Reshaping a minibinder against a VapC toxin

A phenylalanine lies among leucines and an isoleucine on the surface of a bacterial VapC family toxin, part of a type II toxin-antitoxin system. Charged and polar side chains border this hydrophobic patch, which a 66-residue helical minibinder is designed to cover. Every structure and every verdict on binding here is computed, not measured.

Target sequence: MKICVDTMIFIDILKDEYRSVQEKFYRALEDRENLVIPTVVFAELMPQFKADTDLIQQFLDQHHVRVEPLDLRSTIIAGERWLRYLKKKTKSVCPSCGSSLENRRHVLSDFYIGGFALAHCDAVLTRDRGIYRRYFPELKYI

Starting binder: MRPRSAGREVAQAYQLARRGDPDEAVELLEDFSDEQFRFLMRLVAVLLDPEKLRAFVEKAEERRGQ

Co-folded model of the target and the binder:
Amino acid sequence: MKICVDTMIFIDILKDEYRSVQEKFYRALEDRENLVIPTVVFAELMPQFKADTDLIQQFLDQHHVRVEPLDLRSTIIAGERWLRYLKKKTKSVCPSCGSSLENRRHVLSDFYIGGFALAHCDAVLTRDRGIYRRYFPELKYI
Amino acid sequence: MRPRSAGREVAQAYQLARRGDPDEAVELLEDFSDEQFRFLMRLVAVLLDPEKLRAFVEKAEERRGQ
């Protein structure tokens, strides 16, 4: 099975948090599932690894995780679902409030990951299911 | 019998060193390949705060004398 891995799974491993989630990841790895991330996840790992990109790649290689490009098809899906999100937020937010713009940028990476998973993967491994389940209900969740 | 994940064992050693349990972390090193050991040393050098890194290195050196 081709499984897209959410950024927070790697952070959970490094911080030793959410051990049941860590176990799901290692079970998929040891069962030799096809584990992948889009390039946006690689970028999100940069702060944790102090921008040591060779170490990030070594960490991913040792966990048998492949990095794949965030292609146009994934991006189009992400944009379509993000527009649905924005329309709902606009209906519930004061028209003069600008503060929602920063929240929009913080969630956009979830839409890139969801779009990539929908275009190229069979499932997604994540513990943050709110955005994914609401805007990517077609996905199988590990 | 399913092979053990080399990356998982390195991550476990790193987690123990990060928690401040260098004795348990060093025990896992007994079965590490050279590749696993080099990977762990890079992880601790980049990710671990200086106090925990020092404790890990000191315990690992004590173990070498056995």

Each variant is compared with the parent sequence, the best design up to that point. Substitutions are always in the binder.

The first variant has R to Q at position 2, R to Y at position 8 and Q to M at position 15. The model predicts greatly impaired binding. In the parent, binder R2 pairs with target D31, R8 pairs with target E23 and E30, and Q15 hydrogen bonds to target Q22 and the I13 backbone. The replacements cannot form those salt bridges, and methionine is a poor hydrogen bonder, but no reliable complex emerges to show which loss matters.

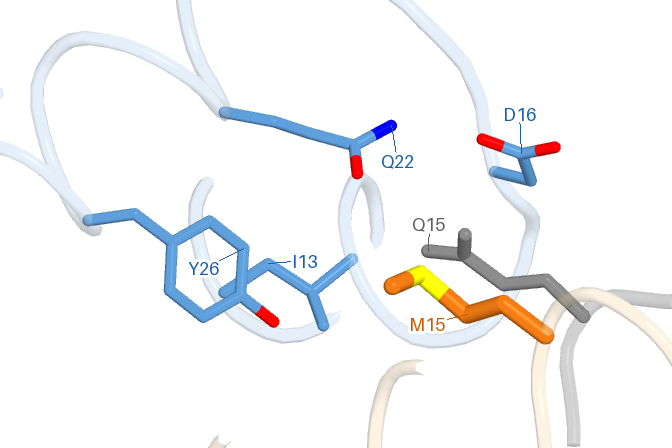
Q to M at position 15 near target I13, D16, Q22 and Y26, with the old side chain gray, the new one orange and target residues blue. Each close-up shows one of several predicted models, with close polar atoms joined by dashes; the discussion ignores those that don't recur across predictions.

What R to I at position 8 and R to Q at position 18 produce is much weaker predicted binding. The model cannot place this binder with confidence. Isoleucine has no charge to offer the target's glutamates, and glutamine may be too short to reach the target K15 backbone as R18 does.

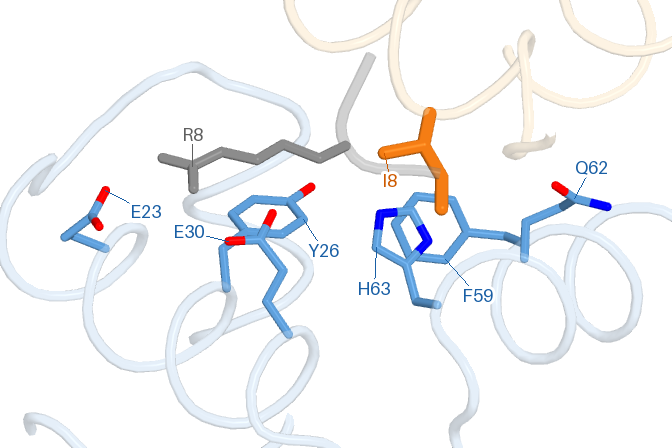
R to I at position 8, overlaid on the parent's pose near target E23, Y26 and E30.

Next come Q to H at position 15 and F to L at position 39. The prediction is reduced binding. Histidine keeps the bond to the target I13 backbone but misses Q22. Leucine still touches target Q58, F59 and Q62 but loses L55, which suggests that the larger ring spans this patch better. Binder R2 also loses its salt bridge, while R4 finds target L29 and R32.

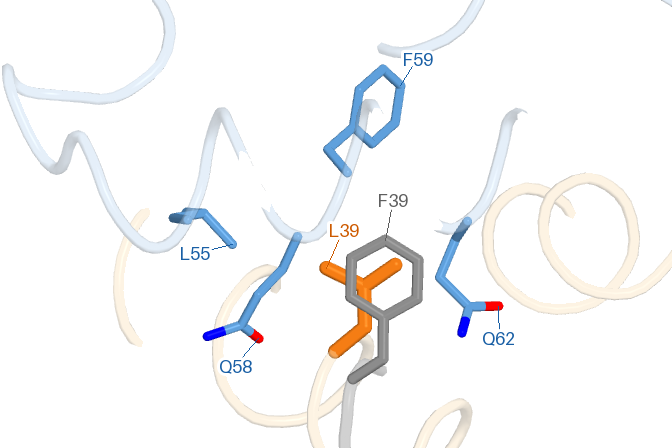
F to L at position 39 beside target L55, Q58, F59 and Q62.

Consider R to I at position 4, P to L at position 22 and R to H at position 42. Predicted affinity is raised. Binder R4 has no steady partner, whereas I4 rests against target L29 and H64. H42 trades a salt bridge with target D52 for hydrogen bonds to D52 and Q58, keeps L55 and adds D54. Position 22 makes no lasting contact either way, and binder R2 moves from target D31 to D61 and Q62. Positions 4 and 42 are plausible sources of the gain, though neither is tested alone. All three substitutions are carried forward.

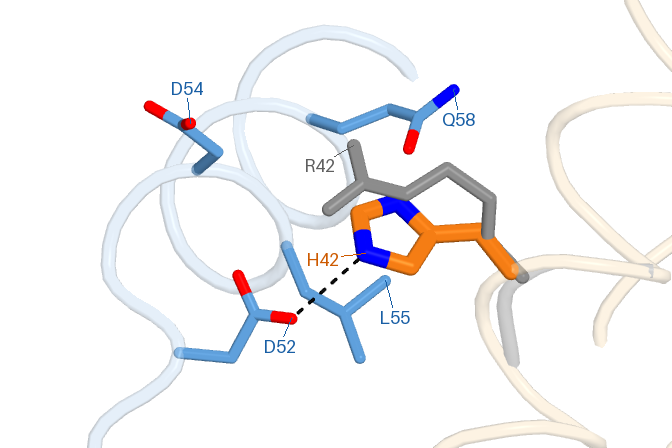
R to H at position 42 among target D52, D54, L55 and Q58.

For R to P at position 2 and A to M at position 11, the model predicts improved binding. Alanine only grazes the target, but the long, flexible methionine settles against target I13, L14, F59 and H63, apparently filling unused hydrophobic space. P2 stays against target Q62 and replaces arginine's bond to the D61 backbone with one from its own backbone to H64. Binder G7 gains a backbone bond with target Q62, although Y14 leaves target L14 and V46 loses its bond to target K50. The pair shares the credit, and this variant becomes the parent sequence.

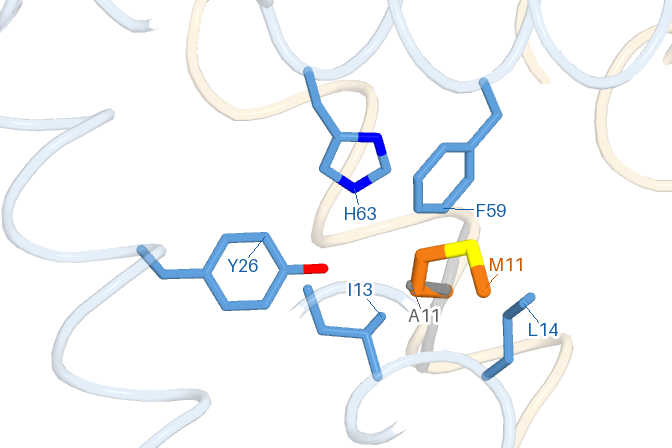
A to M at position 11 among target I13, L14, Y26, F59 and H63.

R to L at position 19 and L to E at position 43 produce far weaker predicted binding, with no dependable pose. In the parent, binder R19 pairs with target D16, despite lying near the target's own R19, and L43 rests on target L55. Removing a salt bridge and pressing a charge against a leucine could both be costly.

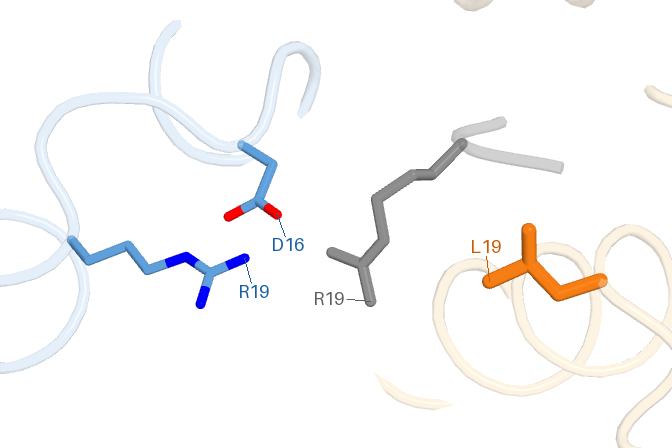
R to L at position 19, overlaid on the parent's pose near target D16 and R19.

The next variant has P to R at position 2 and R to D at position 18. The prediction is sharply reduced binding, and the docking is uncertain. Earlier parents dock with arginine at position 2, so suspicion falls more on aspartate. Unlike R18, it cannot donate a side-chain hydrogen bond to the target K15 backbone.

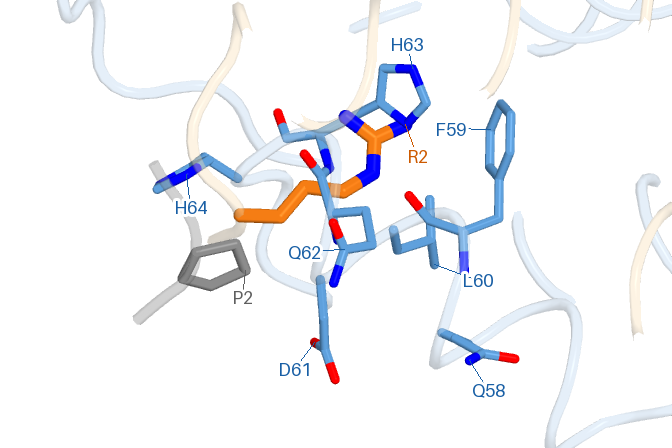
P to R at position 2, overlaid on the parent's pose near target D61, Q62 and H64.

Consider R to T at position 8 and E to L at position 35. Predicted affinity is greatly lowered. Threonine still touches target Y26 but forms neither salt bridge, and leucine gives up the hydrogen bond to target Q62, which it merely brushes. The binder shifts, with P2 leaving target Q62 and H64, and I4 leaving L29. These polar contacts may help hold the whole binder in register.

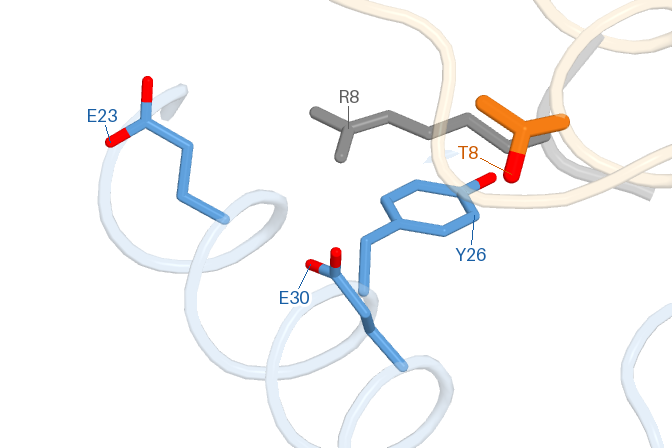
R to T at position 8 beside target E23, Y26 and E30.

For P to N at position 2, R to Y at position 18 and L to F at position 43, the model predicts severely impaired binding and finds no convincing arrangement. Tyrosine may not reproduce arginine's bond to the target K15 backbone, and phenylalanine may crowd target L55. Asparagine also removes the rigid ring that lies against target Q62.

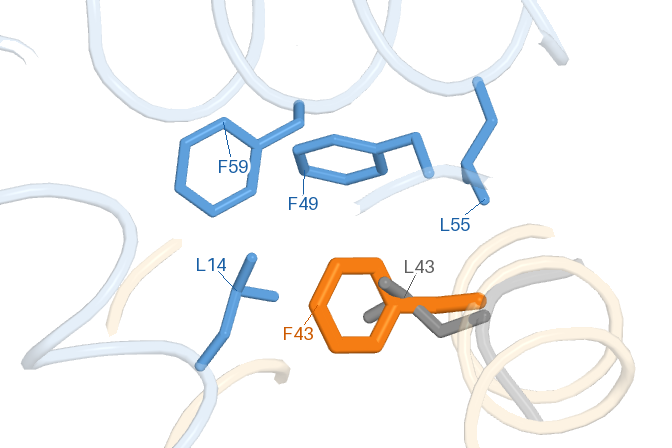
L to F at position 43, overlaid on the parent's pose near target L14, F49, L55 and F59.

What P to D at position 3, R to I at position 8 and Q to F at position 15 produce is much weaker predicted binding. No trustworthy complex results. Binder P3 hardly meets target H64, so the likelier costs are the salt bridges of R8 and the hydrogen bonds of Q15, which hydrophobic side chains cannot supply.

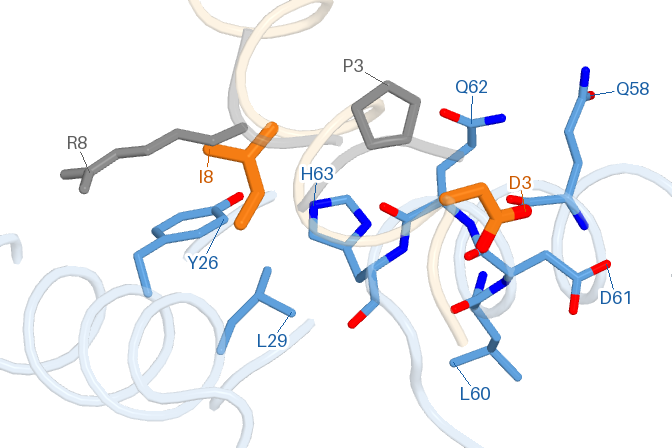
R to I at position 8 and P to D at position 3, overlaid on the parent's pose near target Y26, L29, D61 and Q62.

Next are R to I at position 18, R to F at position 19 and E to D at position 35. The prediction is heavily reduced binding, without a settled pose. Neither hydrophobic replacement can make the arginines' polar contacts with target K15 and D16. Aspartate keeps the charge of binder E35 but may fall short of target Q62.

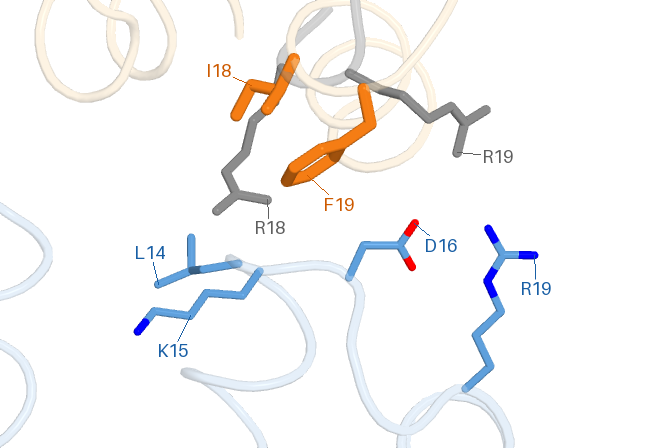
R to I at position 18 and R to F at position 19 near target L14, K15, D16 and R19.

Consider M to Q at position 11, R to D at position 18 and H to S at position 42. Predicted affinity falls steeply, and the binder's placement is unreliable. Glutamine would put a polar amide among the hydrophobic neighbors of M11, and serine is probably too small to span target D52 and Q58. Aspartate at position 18 appears in an earlier poorly docked variant, so the other substitutions cannot be judged separately.

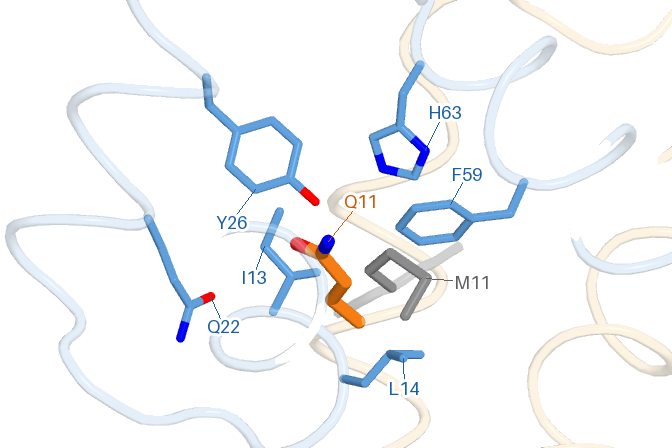
M to Q at position 11, overlaid on the parent's pose among target I13, L14, F59 and H63.

For P to G at position 3, H to L at position 42 and L to H at position 47, the model predicts impaired binding. Position 3 remains marginal. L42 keeps target L55 but loses the hydrogen bonds to D52 and Q58, while H47 only skims target F49, which leucine packs against. The exchange seems to put each kind of side chain in the other's environment. Binder P2 also lets go, and new contacts from S5, Y14 and V46 do not compensate.

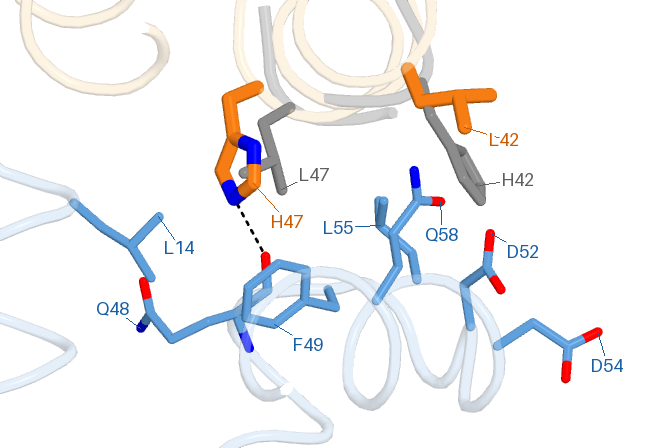
H to L at position 42 and L to H at position 47 beside target F49, D52, L55 and Q58.

P to Q at position 2 and V to F at position 46 produce weaker predicted binding. Binder Q2 hydrogen bonds to target Q62, but the bond to H64 goes, as do the contacts of I4 with target E30 and G7 with target Q62. F46 touches target D52 and L55, as valine does, and bonds to K50 through its backbone. Its contacts offer no clear explanation, so the loosened N-terminal end may be responsible.

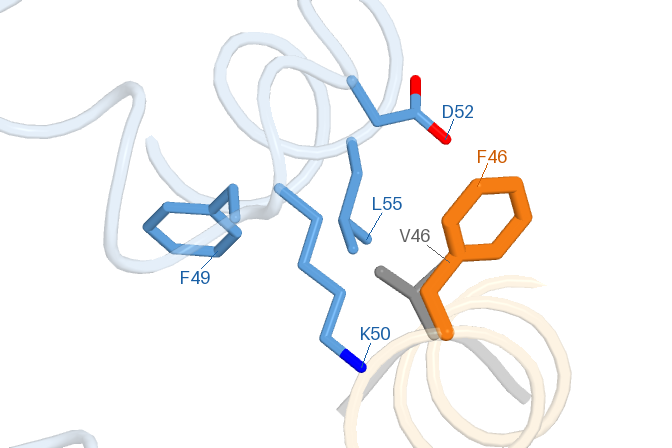
V to F at position 46 near target F49, K50, D52 and L55.

Another variant combines P to R at position 2, R to A at position 19 and V to F at position 46. The prediction is reduced binding. R2 returns to target D61 and Q62, and the same I4 and G7 contacts disappear. Alanine loses the salt bridge to target D16, and F46 loses target L55, which binder L47 picks up. The binder still docks, so R19 appears dispensable for finding a pose.

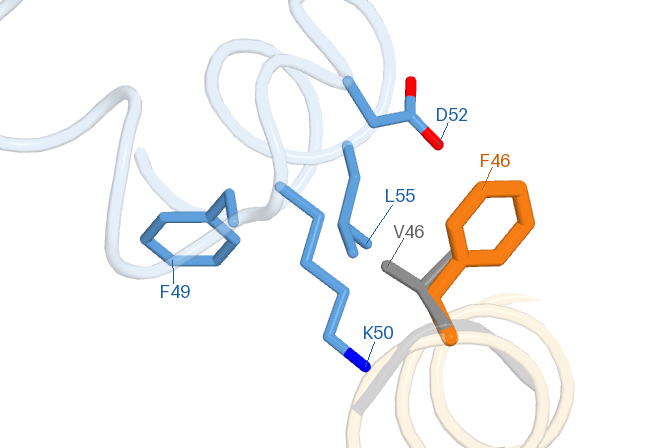
V to F at position 46, in this three-substitution variant, beside target K50, D52 and L55.

Consider I to Q at position 4 and A to P at position 6. Predicted affinity is lowered. The parent's isoleucine lies against target L29, E30, R32 and H64, whereas glutamine scarcely reaches E30. Proline loses alanine's faint contact with target Q62 and may alter the start of the first helix. Binder S5 meets target L29, but P2 detaches, consistent with I4 helping to pin the loop down.

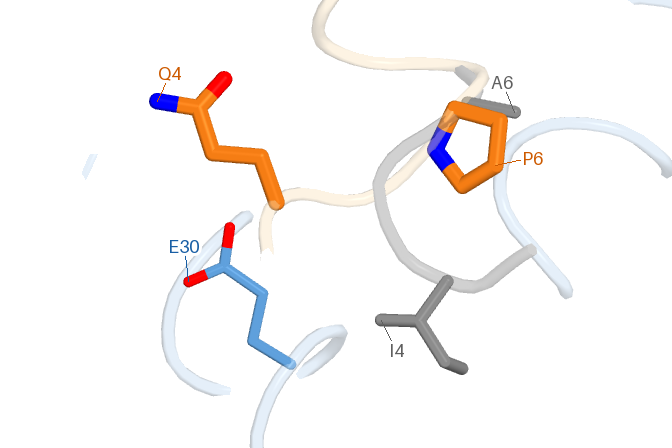
I to Q at position 4 and A to P at position 6 near target E30, with the parent overlaid on the new pose.

For G to F at position 7 and V to Q at position 46, the model predicts greatly impaired binding. Phenylalanine leans on target Q62 but loses glycine's backbone-to-backbone bond with it. P2 loses its contacts and R8 its salt bridge to target E30, suggesting that the ring pushes this end away. Q46 gains a hydrogen bond to target D52 and keeps L55, and binder Y14 and L47 add packing, evidently without making up the difference.

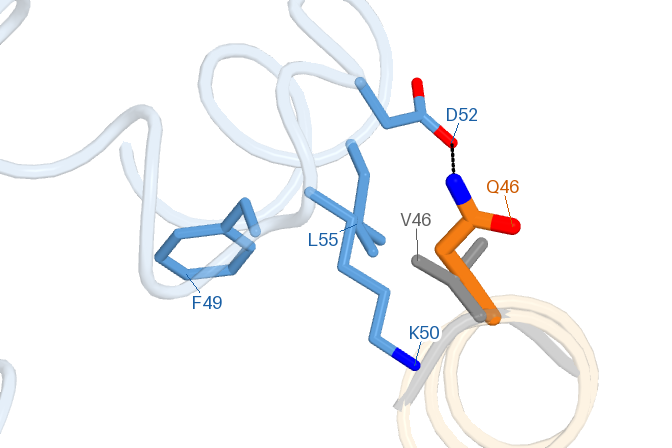
V to Q at position 46 beside target F49, K50, D52 and L55.

What R to T at position 8 and R to M at position 19 produce is far weaker predicted binding, with no credible pose. Together they remove the charges that pair with target E23, E30 and D16, probably too many anchors for the first helix to spare.

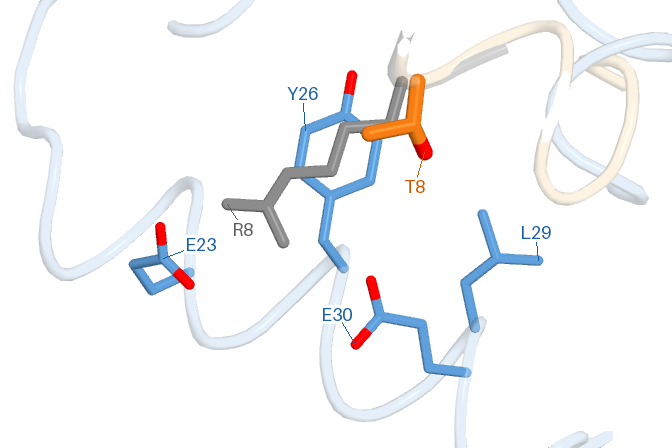
R to T at position 8, overlaid on the parent's pose near target E23, Y26, L29 and E30.

The best design overall carries P2, I4, M11, L22 and H42. It is predicted to bind far better than the starting binder, with a confidently modelled interface.

Final binder: MPPISAGREVMQAYQLARRGDLDEAVELLEDFSDEQFRFLMHLVAVLLDPEKLRAFVEKAEERRGQ

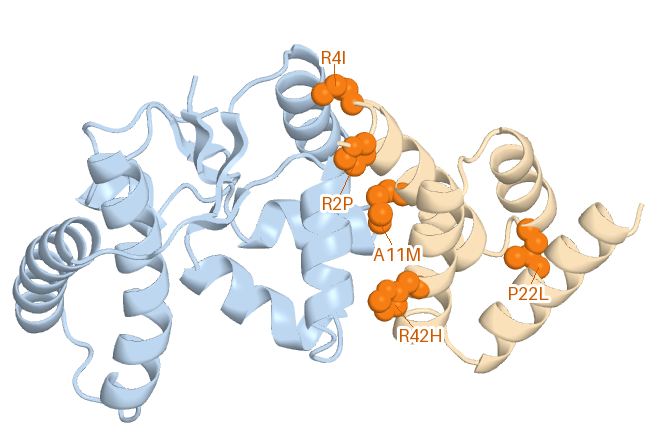
The final complex, with the target pale blue, the binder pale orange and side chains that differ from the start as orange spheres.

Since substitutions always come in groups, the preferences at single positions are inferences. The predictions favor a hydrophobic center: methionine at binder position 11 against target I13, L14, F59 and H63, phenylalanine at 39 across L55 and F59, and aliphatic side chains at 43, 46 and 47 over L55 and F49. At the N-terminal end they favor proline at 2, isoleucine at 4 against target L29 and H64, and glycine at 7, where the backbone approaches target Q62.

Around that center, the predictions favor matched polar groups. Arginines at binder positions 8 and 18 stand out, serving target E23 and E30 and the K15 backbone, and every variant that replaces either is predicted to bind far worse. Binder Q15 serves target I13 and Q22, R19 serves D16, E35 serves Q62, and H42 links D52 and Q58. The models disfavor making these positions hydrophobic, putting polar side chains at 4, 11, 43 or 47, and adding bulk at 7.